Side-chain changes in an antibody designed against prefoldin subunit alpha

The starting design was an antibody Fv set against a helical surface of prefoldin subunit alpha from a Micrarchaeota archaeon. All structures and binding outcomes here were computed, not measured.

Target sequence: MKQEEILAHARMYSQQKQAVEKEVEKLSVSLMELRNSVKTVEELEENAGLVPIGGGAFVHADLHKEKVVIPIGSGYAKEYTPKDADKEISKRIELTENALKKMRGELGKIDEQMARLEKEYRALKKE

Starting design: VH: EVQLVESGGGLVQPGGSLRLSCAASGFTFSAYAMDWVRQAPGKGLEWVADVDPDDGDAIYNQRFKGRFTLSVDRSKNTLYLQMNSLRAEDTAVYYCARLSDTLFGFFYWGQGTLVTVSS VL: DIQMTQSPSSLSASVGDRVTITCKASQDVGDALAWYQQKPGKAPKLLIYSADSLQTGVPSRFSGSGSGTDFTLTISSLQPEDFATYYCQQLDEFPFTFGQGTKVEIK

Predicted complex (target, then binder):
């Protein structure tokens, strides 16, 4: 492979790599936010319970777990019960994890091509 | 995301030895050639050596006449520079560097580690 | 070994000036040339790769030109953060030699 061709391929793979890395960053942030959200919804269910009134006695408190509002795109949001919100957020987590796995696989393929180009570049520099 | 961290610099007497380390993260270590570049105080940059971590193939600046040896530990993603028979003129900041993905330039650099060779 | 010679060794300039630094190789290195900026106590920063290609994240006031043996780095409108030392480096063959540097100072 000529020096010009090596450079052209390296530029192409660098651009592809940057695009995939940007998407991985976006998905990673989204995944962190989703995990925090599902933890909060689950704590709402765990926090329904007892309020101490002294002397070792408690009363039941009705925490109103009426609805959780989740964005569904384009500036719209939908209301869910806490149970249905947990289910919806958990589904989104799984989809995001699968997308991350796919994107990291793409990075691995790009790195393999870059490694091939570096070996060709190194061979040229020994000439 | 790519990070290179040098360590192992310090004060050594002429004739002594020192091993520098470069810990790498944020990229596939075996896929990219890595280099050492040094800079004496108040002076310019000088290329020292290059290694392919995949197979250990190393190229040295002949100016150092076999006094410097590169090695890699792929399990630790770490590049080493073994420096022997050190001289006063080897006093420099030693940088670890990696080529950019576009190949014709070093985009990734560590912070450098100072080696002082003095009686 | 390929010798890289920079000119000038130093220069004084004002904010807003156009600054031109040249680098000459002792033999044809094609487009295998990089330009770096270095500030005191810091590692070099890649500005230009492959003679004329601007590194991502580097301001567009920086440009490189040339091929073969004669290369130029241009700063179209010097900014306060551009006062630094600049190096060229050939990457055509081992050893990957640097120029001696050009210090750009405040006038």
């Amino acid at each position: 492979m000529k020096q010009e061709e090596i450079l052209a391929h390296a530029r192409m793979y660098s651009q592809q790599k940057q695009a995939v890395e940007k998407e991985v960053e976006k998905l990673s942030v989204s995944l962190m936010e989703l995990r925090n959200s599902v933890k909060t919804v689950e704590e709402l269910e765990e926090n329904a319970g007892l309020v101490p009134i002294g002397g070792g006695a408690f009363v039941h408190a009705d925490l109103h777990k009426e609805k959780v509002v989740i964005p569904i795109g384009s500036g719209y949001a939908k209301e869910y019960t806490p149970k249905d919100a947990d289910k919806e957020i958990s589904k989104r987590i799984e989809l995001t994890e699968n997308a991350l796995k796919k994107m990291r696989g793409e990075l691995g393929k790009i790195d393999e091509q870059m490694a091939r180009l570096e070996k060709e570049y190194r061979a040229l520099k020994k000439e | 995301e790519v990070q290179l961290v040098e360590s192992g610099g310090g004060l050594v007497q002429p004739g002594g030895s020192l091993r520098l380390s470069c810990a790498a993260s944020g990229f596939t270590f075996s896929a990219y050639a890595m280099d050492w570049v040094r800079q004496a105080p108040g002076k310019g940059l000088e290329w020292v050596a290059d290694v392919d971590p995949d197979d250990g193939d190393a190229i040295y600046n002949q100016r150092f006449k076999g006094r410097f040896t590169l090695s890699v530990d792929r399990s630790k993603n770490t590049l080493y520079l073994q420096m022997n028979s050190l001289r006063a003129e080897d006093t420099a900041v030693y940088y670890c560097a990696r080529l950019s993905d576009t190949l014709f330039g070093f985009f990734y650099w560590g912070q450098g580690t100072l080696v002082t060779v003095s009686s | 070994d390929i010798q890289m010679t920079q000119s000038p060794s130093s220069l004084s300039a004002s904010v807003g000036d156009r600054v031109t630094i040249t680098c000459k190789a002792s033999q044809d290195v094609g487009d295998a040339l990089a330009w770096y900026q270095q500030k005191p106590g810091k590692a070099p920063k890649l500005l230009i790769y492959s003679a004329d290609s601007l590194q991502t994240g580097v301001p567009s006031r920086f440009s490189g030109s040339g091929s073969g043996t004669d290369f130029t780095l241009t700063i179209s409108s010097l900014q306060p953060e551009d006062f630094a030392t600049y190096y060229c480096q050939q990457l055509d063959e081992f050893p990957f030699t640097f120029g001696q540097g050009t210090k750009v100072e405040i006038k």

Numbering is sequential along each chain. HC and LC mark the antibody's heavy and light chains, and residues without a chain label belong to the target.

In CDR-H2, HC Asp50, Asp52, Asp54, Asp55 and Asp57 formed salt bridges with a basic patch of Lys119, Arg122 and Lys126. In CDR-H3, HC Asp101 paired with Lys17, while HC Leu103 and Phe104 covered a largely nonpolar patch including Leu7, Ala10, Leu117 and Tyr121. LC Phe94 and Phe96 lay against Lys125. Each round modified the best design so far, the incumbent, and was compared with it.

Round 1. LC F94Y, in CDR-L3, left computed binding about the same. Tyrosine packed against Lys125 as phenylalanine had, and its hydroxyl found no partner. Elsewhere, HC Tyr32 lost a hydrogen bond to Lys17. The starting design remained the incumbent.

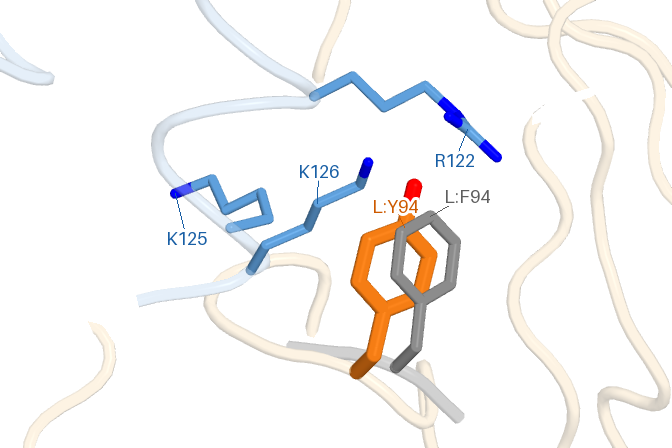
LC F94Y near target Arg122, Lys125 and Lys126, with the old side chain gray, the new one orange and target residues blue. In every panel, a dashed line is a polar contact in that particular model; the text follows the consensus of the predictions, so the two can differ.

Round 2. HC A33I, in CDR-H1, was predicted to improve binding. Alanine had only grazed Glu118 and Arg122, whereas isoleucine packed against both and against Lys119. Charged side chains have hydrocarbon stems, which probably suited the larger nonpolar group. The pose also shifted: the HC Ser30 backbone bonded to Lys119, and HC Tyr32 gave up its hydrogen bonds and settled against Ala115. This design became the incumbent.

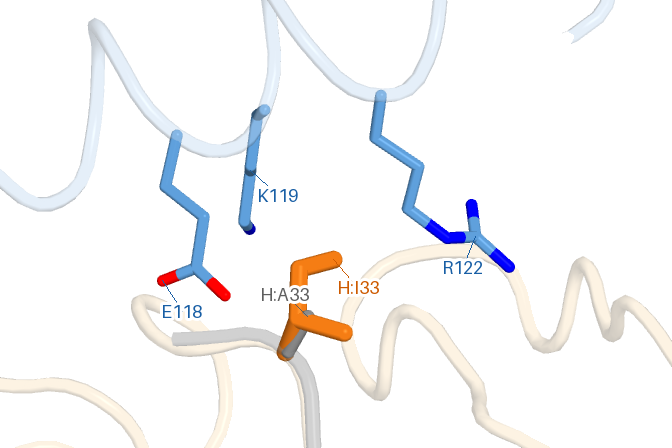
HC A33I beside target Glu118, Lys119 and Arg122, with the old binder overlaid on the new pose.

Round 3. With LC A32L, in CDR-L1, the ranking was essentially unchanged. Alanine had brushed Tyr121, while leucine reached Leu7, and backbone hydrogen bonds appeared from LC Leu54 to Gln18 and LC Asp92 to Tyr121. The contacts do not explain why these additions brought no gain. The swap was set aside.

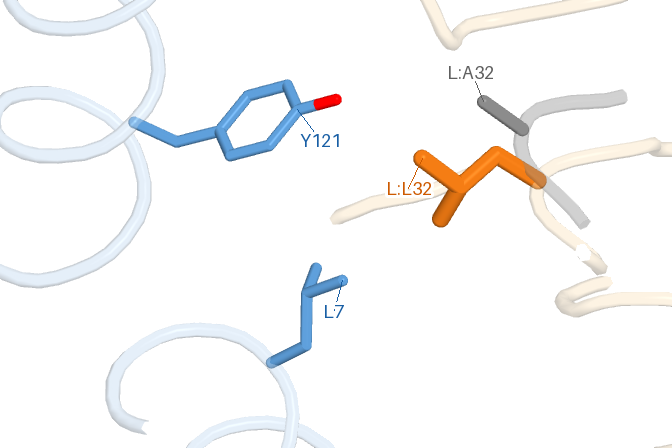
LC A32L with target Leu7 and Tyr121.

Round 4. HC I33A, L99G and F107H, together with LC A32L, were predicted to impair binding. HC Ala33 surrendered the isoleucine's packing, and HC Gly99, in CDR-H3, lost the leucine's hold on Glu118. HC residue 107, in the same loop, had no consistent target contact in either form, while LC Leu32 met Leu7 and Tyr121. Thinner packing around Glu118 was a plausible cause, though no swap was isolated. The incumbent stayed.

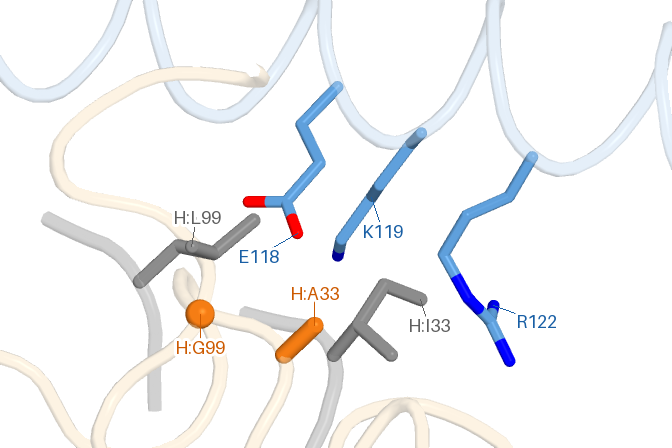
HC I33A and L99G near target Glu118, Lys119 and Arg122.

Round 5. Computed binding went up with HC L99K, D101P and T102S, all in CDR-H3, plus LC F94Y. HC Lys99 kept the leucine's packing on Glu118 and added a salt bridge to it. HC Asp101 had paired with Lys17 but also lay near the like charges of Glu21 and Asp111. Proline gave up that bridge, removed the repulsion and still packed on Lys17. HC Ser102 touched Met114 lightly, as threonine had, and also brushed Ser14. LC Tyr94 kept the phenylalanine's packing on Arg122 and Lys125. Better charge matching may have helped, but this round could not apportion the credit. All four swaps were carried forward.

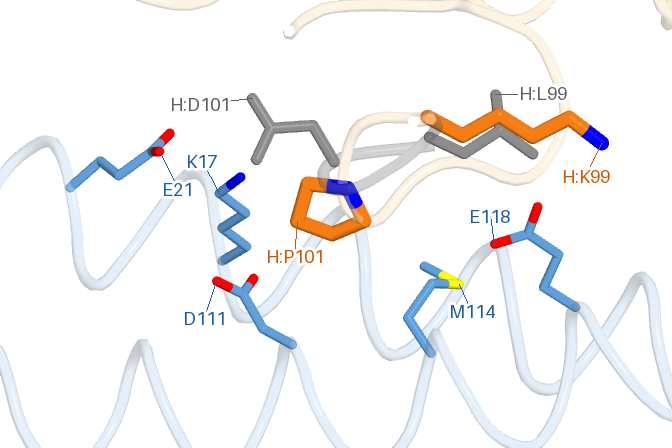
HC D101P and L99K among target Lys17, Glu21, Asp111, Met114 and Glu118.

Round 6. The combination of HC I33V and S102T with LC S53E and L91Y ranked worse. HC Val33 touched the same residues as isoleucine, with one carbon fewer, and HC Thr102 pressed more closely on Met114 than serine had. In CDR-L2, LC Glu53 lost the serine's faint contact with Gln18. In CDR-L3, LC Tyr91 only skimmed Tyr121, as leucine had. These small differences identified no clear cause, and none of the swaps was kept.

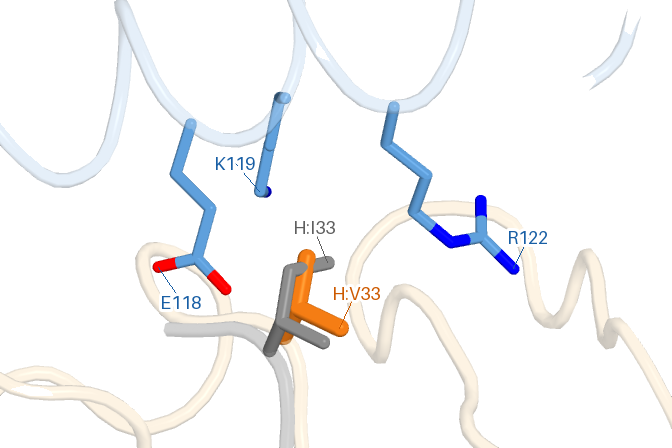
HC I33V beside target Glu118, Lys119 and Arg122.

Round 7. HC D52R, D57E, S102L and L103V gave a design predicted to bind far worse. HC Arg52 replaced a salt bridge to Lys119 with a positive charge against that lysine. HC Glu57 kept the bridge to Lys126 but lost the one to Arg122. The pose shifted, and HC Leu102 took over the packing on Ala10, Glu118 and Tyr121 from HC residue 103, whose valine now merely grazed Met114. Lost charge pairs and a rearranged CDR-H3 could both have contributed. The incumbent was retained.

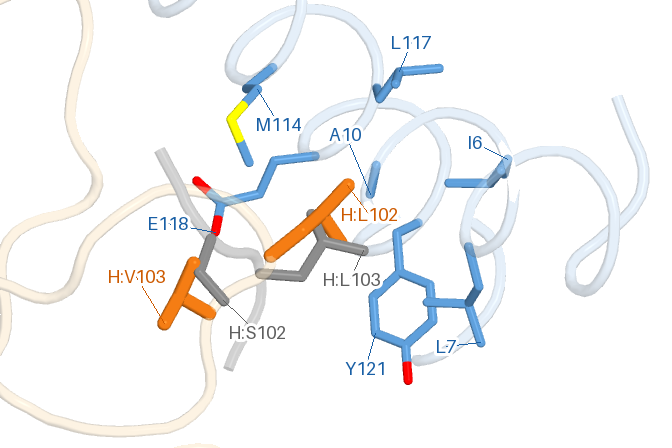
HC S102L and L103V with target Ile6, Leu7, Ala10, Met114, Leu117, Glu118 and Tyr121.

Round 8. LC D92R, in CDR-L3, made little difference to computed binding. Aspartate had hydrogen-bonded to Tyr121 and formed a salt bridge with Lys125. Arginine made a backbone bond to Tyr121 but put a like charge near Lys125. That this reversal was tolerated suggested the bridge contributed little. The swap was not adopted.

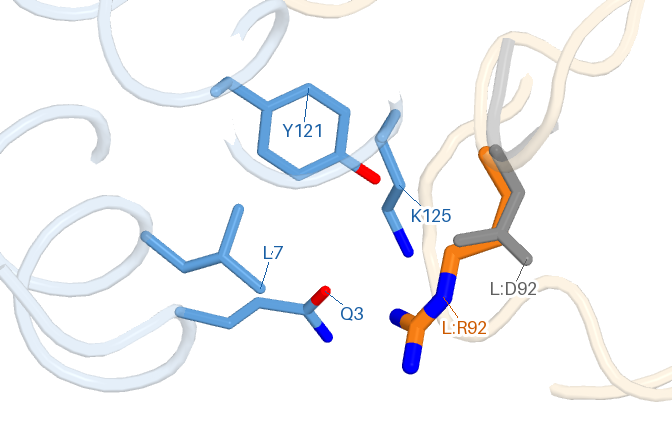
LC D92R near target Gln3, Leu7, Tyr121 and Lys125.

Round 9. HC D54S, in CDR-H2, ranked about level with the incumbent. The aspartate's original bridge to Lys119 had by now dwindled to a glancing contact, and serine's was equally faint. The charge thus seemed dispensable in this pose. The incumbent stood.

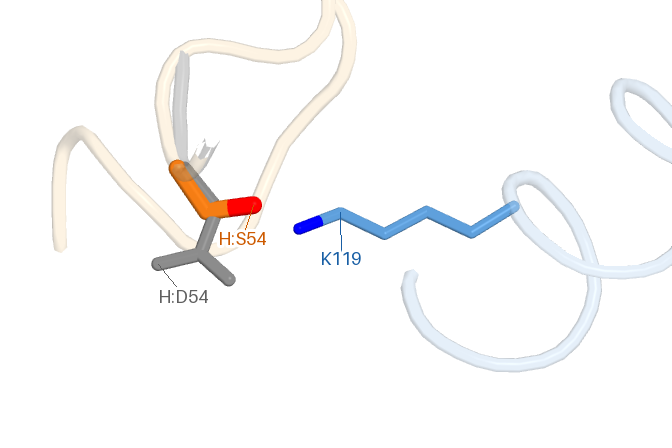
HC D54S with target Lys119.

Round 10. LC A32L, applied to the design from round 5, made binding more likely, by the model. Alanine had no consistent contact, whereas leucine packed against Leu7. CDR-H3 adjusted too: HC Phe104 left Leu7, HC Pro101 gained Ser14, and HC Ser102 settled against Met114 and Glu118. Since the same swap had been neutral in round 3, its value apparently depended on the swaps accepted in between. This became the incumbent.

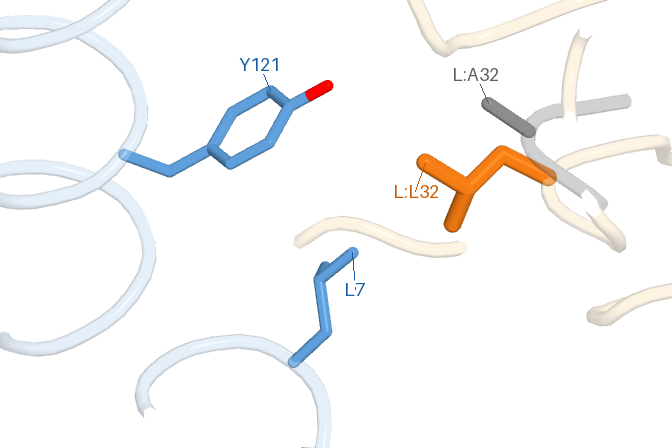
LC A32L alongside target Leu7 and Tyr121.

Round 11. Computed binding went down with HC P101D. Proline had packed on Ser14, Lys17 and Met114. Aspartate restored the salt bridge to Lys17 but kept only the Met114 packing. HC Leu103 also slipped off Leu117, and HC Phe104 off Ser14 and Met114. The bridge apparently could not make up for the lost fit, and proline was kept.

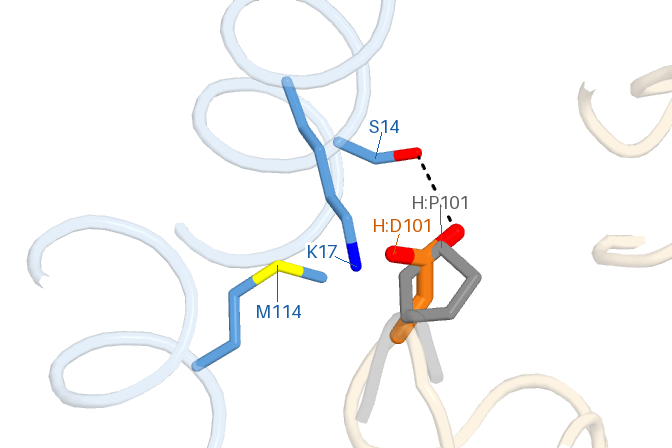
HC P101D near target Ser14, Lys17 and Met114.

Round 12. HC S30G, in CDR-H1, left the ranking much as it was. The hydrogen bond to Lys119 came from the backbone, so glycine made it just as serine had. The incumbent was unchanged.

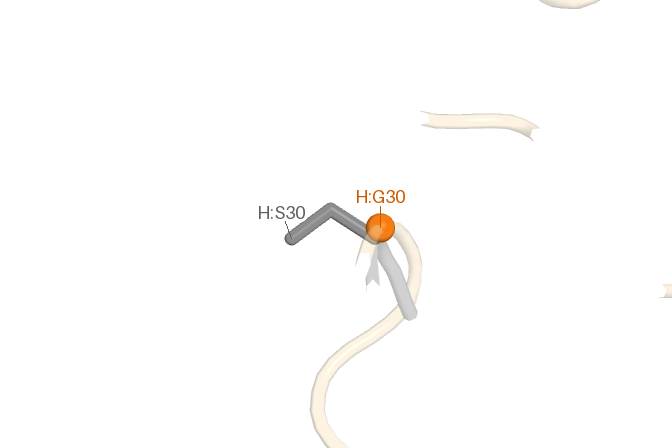
HC S30G, with no target residue near enough to be drawn.

Round 13. HC S102V was predicted to impair binding. Serine had nestled against Met114 and Glu118, but valine made only a faint contact with Met114, and HC Phe104 lost Ser14 and Met114. A larger, branched side chain may have fitted this part of the loop poorly, a reading compatible with the threonine and leucine of rounds 6 and 7. Serine stayed.

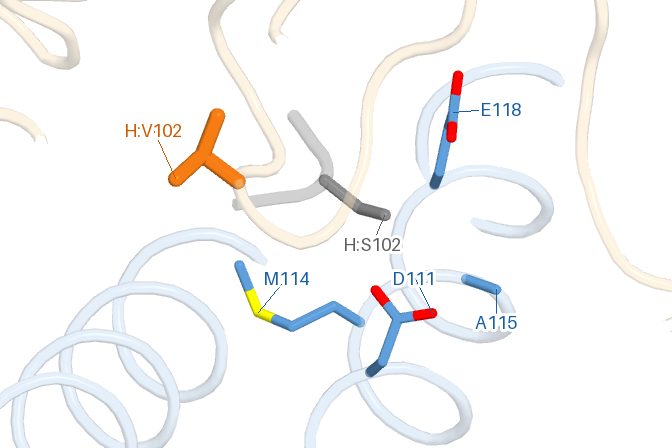
HC S102V among target Asp111, Met114, Ala115 and Glu118.

Round 14. HC P101A ranked worse. Alanine kept the proline's contact with Met114 but lost Ser14 and Lys17, and HC residues 102 to 104 rearranged their packing. Because neutral alanine fell short as aspartate had, removing the charge was probably not proline's only merit. Its ring may both fill space and hold the loop in shape. The swap was discarded.

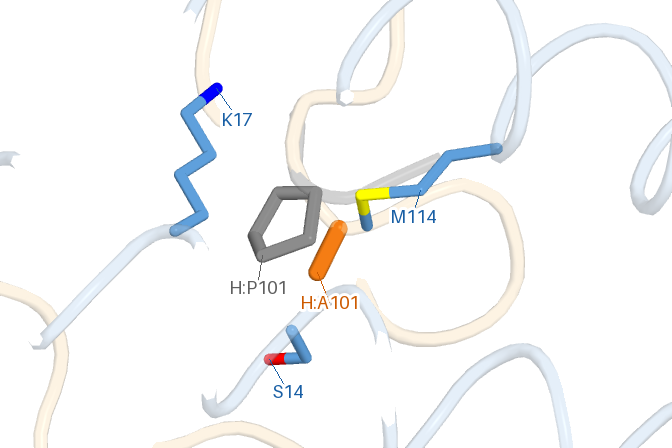
HC P101A beside target Ser14, Lys17 and Met114.

The best design overall was that of round 10, carrying HC A33I, L99K, D101P and T102S with LC A32L and F94Y. It ranked far better than the start, and its interface was predicted with confidence.

Final design: VH: EVQLVESGGGLVQPGGSLRLSCAASGFTFSAYIMDWVRQAPGKGLEWVADVDPDDGDAIYNQRFKGRFTLSVDRSKNTLYLQMNSLRAEDTAVYYCARKSPSLFGFFYWGQGTLVTVSS VL: DIQMTQSPSSLSASVGDRVTITCKASQDVGDLLAWYQQKPGKAPKLLIYSADSLQTGVPSRFSGSGSGTDFTLTISSLQPEDFATYYCQQLDEYPFTFGQGTKVEIK

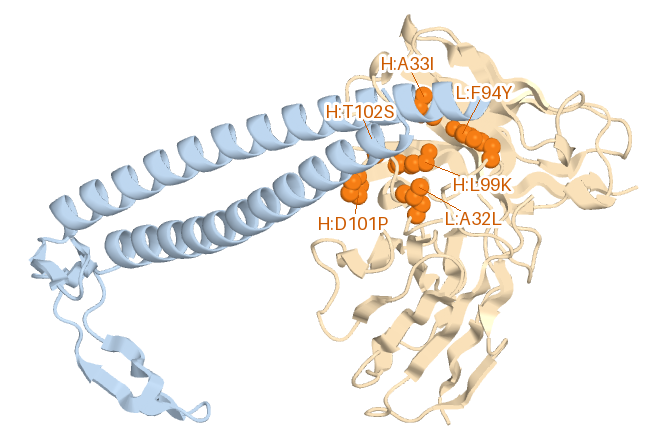
The whole final complex, with the target pale blue, the binder pale orange and side chains that differ from the start as orange spheres.

Against this target, the predictions favored close packing along the helices, supported by matched charges. Single swaps gave the clearest evidence: isoleucine at HC 33 against Glu118, Lys119 and Arg122, proline at HC 101 against Ser14, Lys17 and Met114, a small serine at HC 102, and, in the later design, leucine at LC 32 against Leu7. The best model also used nonpolar HC Leu103 and Phe104 over the surface around Ala10, Met114, Leu117 and Tyr121. It paired HC Lys99 with Glu118, and HC Asp50, Asp52 and Asp57 with the basic patch, though these residues were not tested singly. HC 30, HC 54, LC 92 and LC 94 tolerated the swaps tried. The predictions argued against replacing HC Pro101, even for a salt bridge, and against enlarging HC Ser102. On the weaker evidence of combined swaps, they also disfavored shrinking HC 33, 99 or 103 and placing a positive charge at HC 52.